Student: The target is a fungal 3-isopropylmalate dehydrogenase: MSAPKKIVVLPGDHVGQEITAEAIKVLKAISDVRSNVKFDFENHLIGGAAIDATGVPLPDEALEASKKADAVLLGAVGGPKWGYR

The starting binder is: GSPRLVPARTPAGHPAVAVEMPDGTLLPLEPLNPVYLARRLAAELKRASSPEERREAFDRFLDEARERGFDLDLDEDERERVLERIREILRQ

A model of the two together, with the target as the first chain:
């Protein structure tokens, strides 16, 4: 049995929460069929929610977790405009 | 300075995000991982009009995941079962 794959989830806003939920459903379907494929999801705030909670759009904890993860699922980051601070 | 999110594109040209570190290093986030590919697969399956289109979308997903180091090594039976399970879950 291999250790679970660490997936850091950065949904952003409520639209990103819905989009990331769809991706998580696909991963769960894979795990349902393959018993040796397991995922461990770790959520972190980014963007506006992170600014409200911590004062910065990409907190150090979120960044460090993302660097260590096996994969990162990023939600909505603002449609056709990408001008983030 | 501090890290910041910057726009990026995958080698395939899809929208993506990277983290620019203060030293100028870029750390790519999605879509260098299979989770972004899973989101795309869900959308493609909703658009597909035939069983063949669904299998092709799933094969592309598996190929791209393998290229990024996330090889699931599914046999033919497992591919069919996984695809059917995905379709069940997406209907919820």
């Amino acid at each position: 049995m291999s250790a679970p794959k660490k997936i850091v989830v950065l949904p952003g806003d409520h639209v990103g929460q819905e989009i990331t939920a769809e991706a998580i459903k696909v991963l769960k379907a894979i795990s349902d069929v393959r018993s040796n494929v397991k995922f461990d999801f770790e959520n972190h705030l980014i963007g506006g929610a992170a600014i409200d909670a911590t004062g910065v759009p990409l907190p150090d904890e979120a960044l460090e977790a993302s660097k260590k993860a096996d994969a990162v699922l990023l939600g909505a980051v603002g449609g056709p405009k990408w001008g983030y601070r | 300075g501090s890290p910041r999110l910057v726009p990026a594109r995958t080698p395939a040209g899809h929208p993506a995000v990277a983290v620019e570190m203060p030293d100028g290093t870029l750390l790519p986030l999605e879509p260098l991982n299979p989770v972004y590919l899973a989101r795309r697969l869900a959308a493609e399956l909703k658009r597909a009009s035939s069983p063949e289109e669904r299998r092709e979308a799933f094969d592309r997903f598996l190929d791209e995941a393998r290229e990024r180091g996330f090889d699931l090594d599914l046999d033919e039976d497992e591919r069919e079962r996984v695809l059917e399970r995905i379709r069940e879950i997406l209907r919820q």

Tutor: Every structure and outcome here is a computational prediction, not an assay result.

Student: Round one puts glutamine in place of Glu78 and valine in place of Ile86, in the binder's third helix. Stronger, weaker or unchanged?

Tutor: Weaker, as predicted. Glu78 forms a salt bridge with target Arg34, and Ile86 rests on target Val26 and Ala29. The variant has no reliable pose; losing charge or bulk could be responsible.

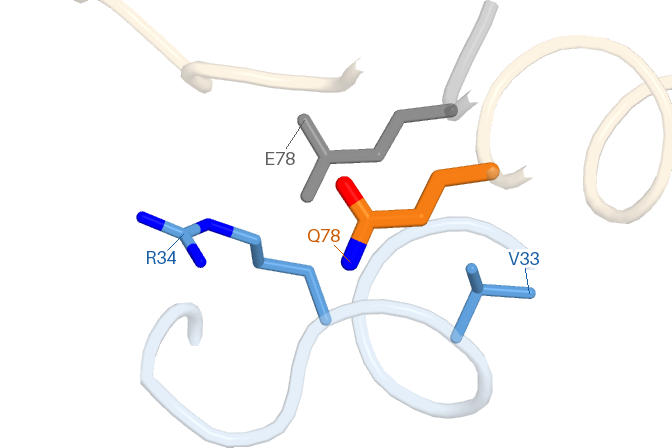
Glutamine in place of Glu78 near target Val33 and Arg34, with the old side chain gray, the new orange and the target blue. In every panel, a dashed line is a polar contact in that particular model; a bond that most other predictions lack is treated as absent in the text.

Student: How is the interaction altered by lysine in place of Pro31, glutamine of Leu32 and alanine of Pro34 in the first helix, plus phenylalanine of loop residue Leu72?

Tutor: It is predicted to be enhanced, making this the running best. Lys31 adds a hydrogen bond to target Ala69's backbone, while Gln32 and Ala34 pair backbones with target Val72. Phe72 extends leucine's contact with target Ile30 to Val37 and Phe39, plausibly filling a hydrophobic patch. No substitution earns the credit alone.

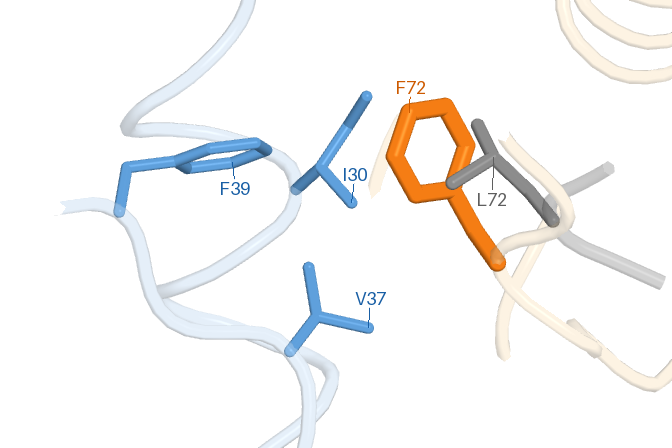
Phenylalanine in place of Leu72, with target Ile30, Val37 and Phe39.

Student: Does isoleucine in place of loop residue Phe70, with valine of Ile86, favour binding?

Tutor: The prediction disfavours it. Position 70 loses target Asp70 and Ala71, and Val86 only grazes target Val26 and Ala29. Both smaller side chains seem to fall short.

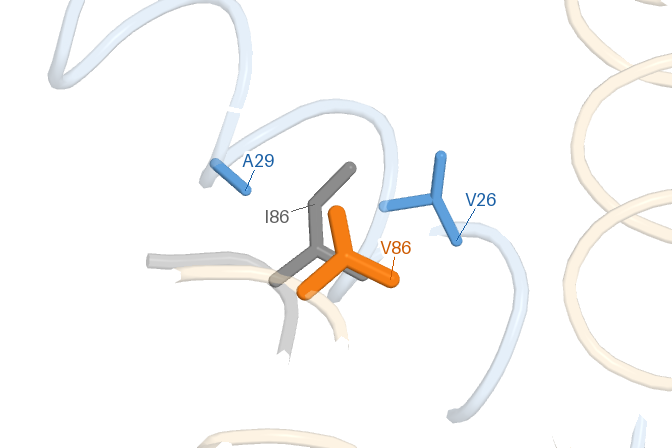
Valine in place of Ile86, with target Val26 and Ala29.

Student: How does asparagine in place of first-strand Val6, with glutamine of first-helix Leu41, rank against the running best?

Tutor: The running best is predicted to bind more strongly. Light contacts with target Leu74 and Val26, respectively, vanish and the binder shifts. Polar groups may suit these greasy neighbours poorly.

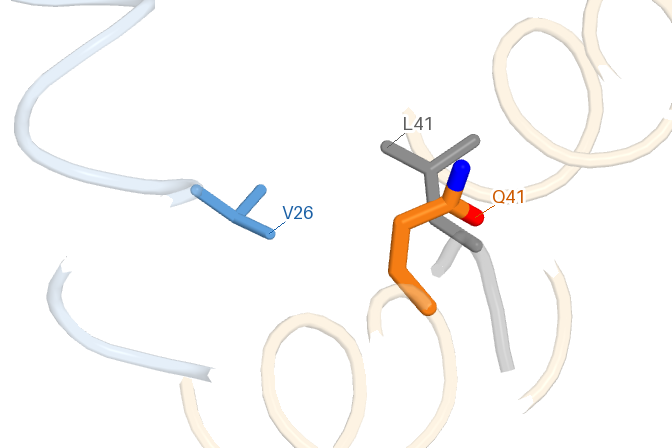
Glutamine in place of Leu41, with target Val26.

Student: Stronger, weaker or unchanged with phenylalanine in place of Val17, histidine of Lys46, isoleucine of Phe61 and tryptophan of Glu78?

Tutor: Far weaker in the prediction, with no dependable pose. In the running best, second-strand Val17 touches target Val72 and Leu74, and second-helix Phe61 touches target Val26 and Ile30. Lys46 and Glu78 form salt bridges with target Glu22 and Arg34, which neither replacement should sustain.

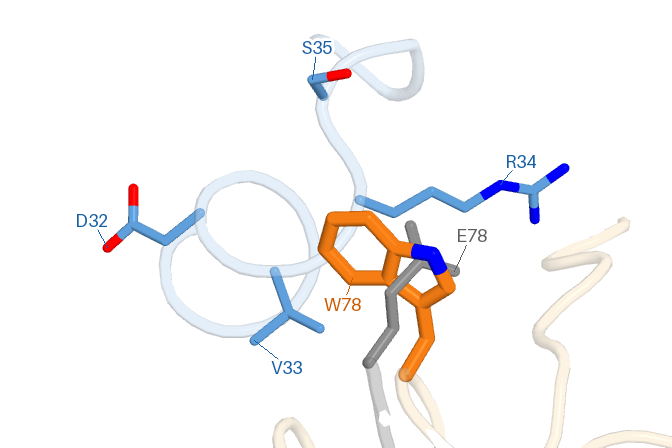
Tryptophan in place of Glu78, with target Asp32, Val33, Arg34 and Ser35.

Student: What does phenylalanine in place of first-strand Pro7, with valine of first-helix Asn33, do to the interaction?

Tutor: It is predicted to be greatly diminished, again without a trustworthy pose. Pro7 sits against target Val77 and Tyr84, where a ring may be too bulky. Valine's side chain cannot reproduce Asn33's hydrogen bond to target Leu74's backbone.

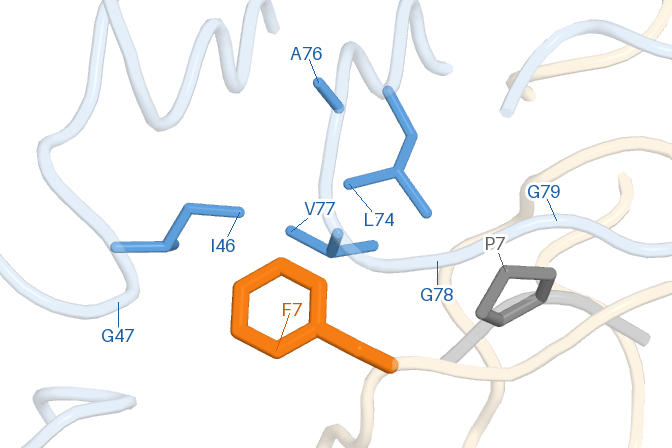
Phenylalanine in place of Pro7, overlaid on the earlier pose near target Ile46, Leu74 and Val77.

Student: Does arginine in place of Ala34, with alanine of third-helix Ile89, favour or disfavour binding?

Tutor: Neither, as modelled, so the running best stays. Arg34 in the binder merely brushes target Asp70, and the backbone pairing with target Val72 goes. Ala89 gives up target Ala29 but hydrogen-bonds through its backbone to target Lys25. Gains and losses may cancel.

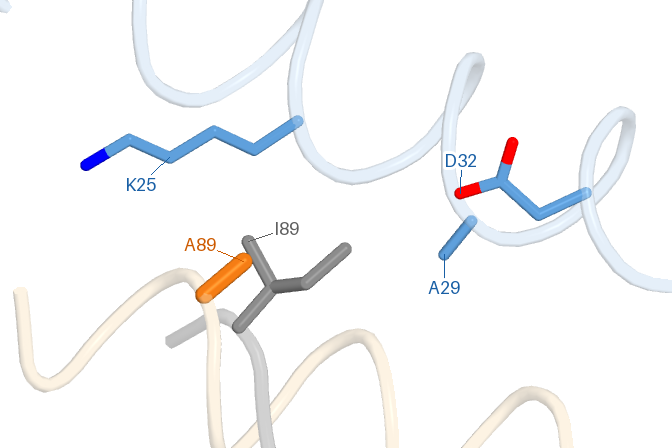
Alanine in place of Ile89, with target Lys25, Ala29 and Asp32.

Student: Which ranks higher, the running best or methionine in place of second-strand Ala16, valine of Phe70, glutamine of Arg85 and valine of Ile86?

Tutor: The running best has the stronger predicted binding. Position 16 loses its faint touch on target Tyr84, Val70 disengages, and Val86 loses target Ala29. Neutral Gln85 forfeits the third helix's salt bridge to target Asp32.

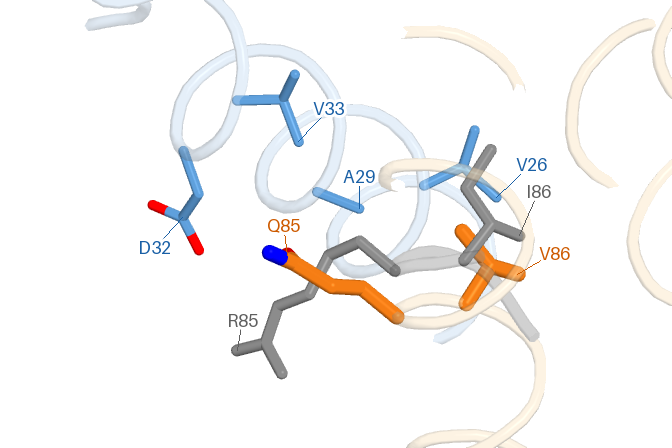
Glutamine in place of Arg85 and valine of Ile86, with target Val26, Ala29, Asp32 and Val33.

Student: Stronger, weaker or unchanged with glutamate in place of second-strand Pro15 and alanine of first-helix Val35?

Tutor: A weaker binder is predicted. Glu15 abandons proline's contact with target Tyr84, and Ala35 keeps target Leu73 but loses Ile19. Nonpolar contact seems to go uncompensated.

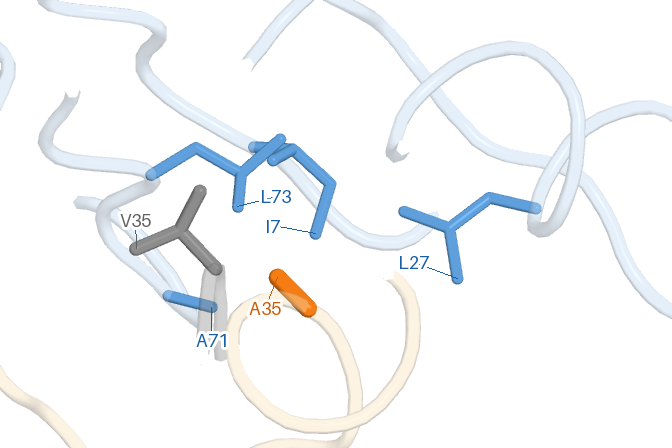
Alanine in place of Val35, with the old binder overlaid on the new pose near target Ile7, Leu27, Ala71 and Leu73.

Student: How do glycine in place of Val35 and methionine of Arg39, in the same helix, alter the interaction?

Tutor: They enhance it in the prediction, giving a new running best. Gly35 only skims target Ala71, Val72 and Leu73, but Met39 reaches target Ala23 as well as arginine's partner, Ile19. The binder shifts, bringing its Ala38 onto target Leu27. Methionine plausibly suits this nonpolar surface, though the substitutions aren't separated.

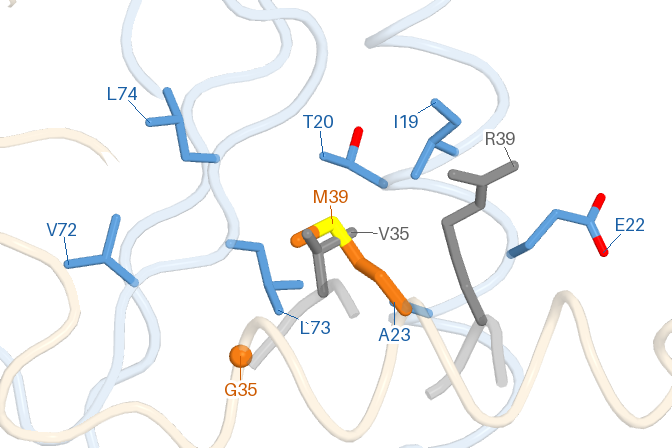
Methionine in place of Arg39 and glycine of Val35, near target Ile19, Ala23 and Leu73.

Student: Is binding favoured by isoleucine in place of loop residue Leu27, glycine of Ala34, glutamine of first-helix Tyr36 and valine of Ile89?

Tutor: It is predicted to be neither helped nor hurt, and nothing carries forward. Positions 27, 34 and 89 lose target Lys67, Ala71 and Ala29, respectively, as the pose moves. Gln36's new hydrogen bond to target Leu74's backbone may compensate.

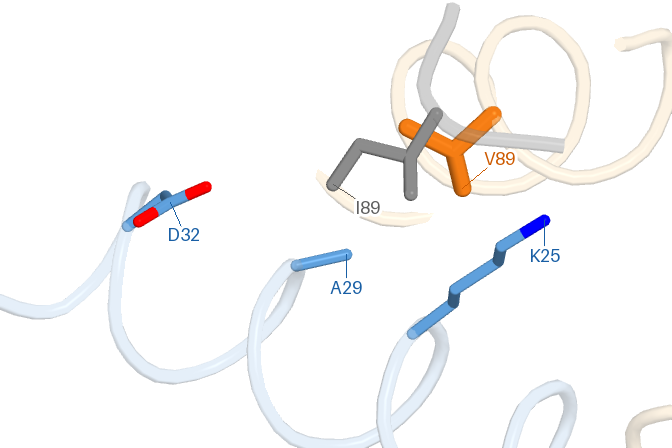
Valine in place of Ile89, with target Lys25, Ala29 and Asp32.

Student: How does glutamate in place of second-helix Arg55, leucine of Phe72, and valine of both Ile86 and Ile89 rank?

Tutor: The running best is predicted to bind far more strongly. Leu72 loses target Val37 and Phe39, Val89 loses target Ala29, and the binder shifts. Position 55 stays unengaged and Val86 keeps its partners, so the missing ring is a plausible contributor.

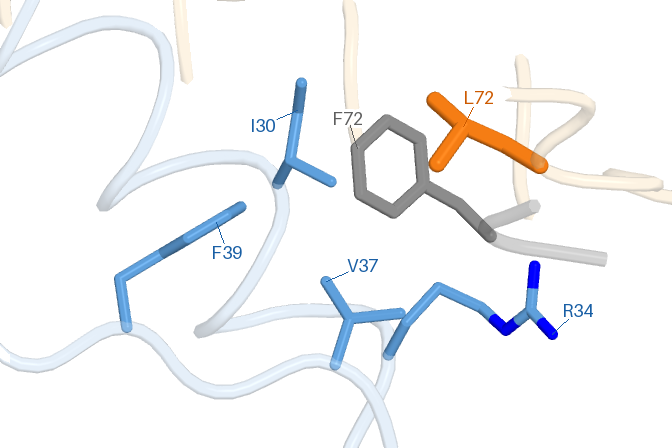
Leucine in place of Phe72, with target Ile30, Arg34, Val37 and Phe39.

Student: Stronger, weaker or unchanged with leucine in place of second-helix Ala57 and alanine of Ile89?

Tutor: Stronger, by prediction, and it becomes the running best. Ala89 again trades target Ala29 for a backbone hydrogen bond to target Lys25. Position 57 has no stable target contact either way, so the contacts leave the gain largely unexplained.

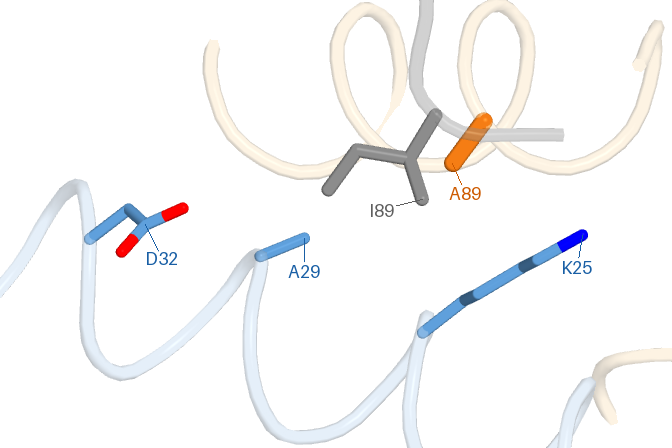
Alanine in place of Ile89, with target Lys25, Ala29 and Asp32.

Student: What happens to the interaction with tyrosine in place of loop residue Met21 and proline of Ala34?

Tutor: The modelled interaction is diminished. Tyr21 grazes target Lys67 as methionine does. Pro34 sits more firmly on target Ala71, but binder Lys31 loses its backbone pairing with target Val72. Proline, rigid and lacking an amide hydrogen, may disturb that arrangement.

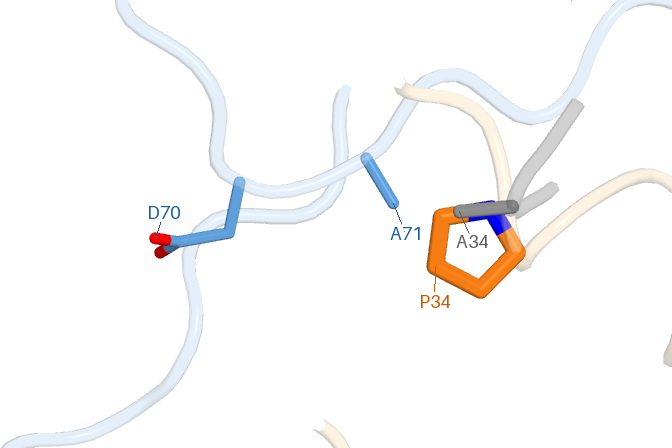
Proline in place of Ala34, with target Asp70 and Ala71.

Student: Does tyrosine in place of Phe72, with aspartate of third-helix Leu90, favour binding?

Tutor: It is expected to disfavour it. Tyr72 keeps target Ile30, Val37 and Phe39. Asp90, however, puts a negative charge beside target Glu22, where leucine makes contact. Repulsion is a likely cause, though tyrosine's hydroxyl isn't cleared.

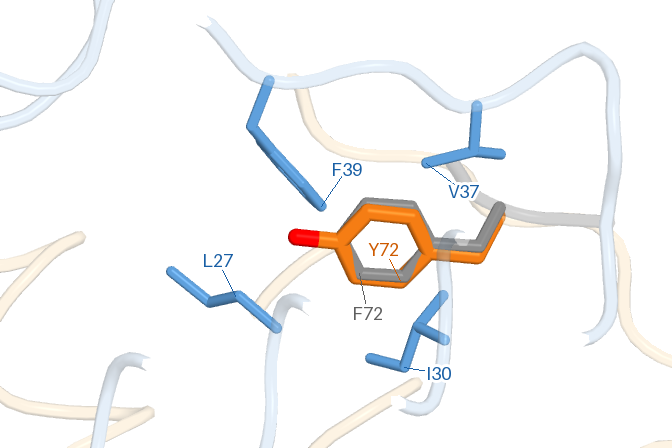
Tyrosine in place of Phe72, with target Leu27, Ile30, Val37 and Phe39.

Student: How does tryptophan in place of first-strand Arg4, glutamine of Met21, asparagine of Lys46 and methionine of third-helix Val82 rank?

Tutor: Below the running best in predicted binding. Trp4 gains target Val56 and Pro57, and Gln21 hydrogen-bonds to target Leu58's backbone. But Asn46 reduces the salt bridge with target Glu22 to a hydrogen bond, Met82 swaps target Ala29 for Arg34, and the pose shifts. The new contacts apparently fail to compensate.

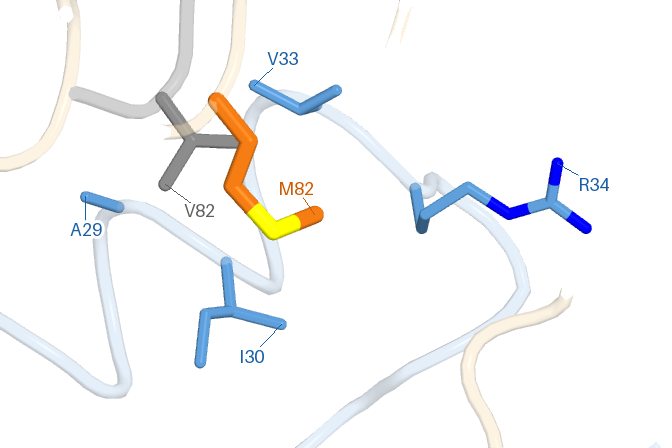
Methionine in place of Val82, with target Ala29, Ile30, Val33 and Arg34.

Student: Which design is best overall?

Tutor: The one combining rounds two, ten and thirteen, predicted to bind far better than the start: GSPRLVPARTPAGHPAVAVEMPDGTLLPLEKQNAGYLAMRLAAELKRASSPEERRELFDRFLDEARERGFDFDLDEDERERVLERIREALRQ

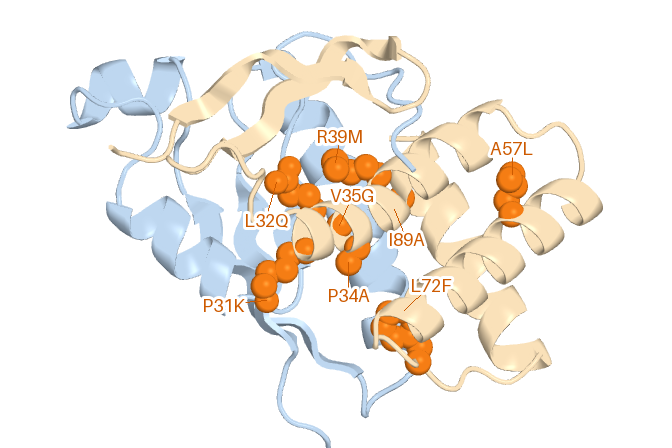
The final complex, with target pale blue, binder pale orange and substituted side chains as orange spheres.

Student: What does this target want from a binder?

Tutor: The predictions favour hydrophobic coverage of the target helix running from Ile19 to Val33, supplied by binder Met39, Phe61, Val82 and Ile86. They favour phenylalanine at binder position 72, against target Ile30, Val37 and Phe39, and at 70, beside target Ala71. Charges should complement: binder Lys46 with target Glu22, binder Arg85 with target Asp32, and binder Asp73 and Glu78 with target Arg34. Small residues fit at binder positions 34 and 89, and glycine at 35 alongside Met39, while binder Lys31 bonds to the target's backbone.

Since substitutions always come in groups, the cautions are inferences: avoid removing those salt bridges, shrinking binder positions 70, 72 or 86, or placing an acid beside target Glu22.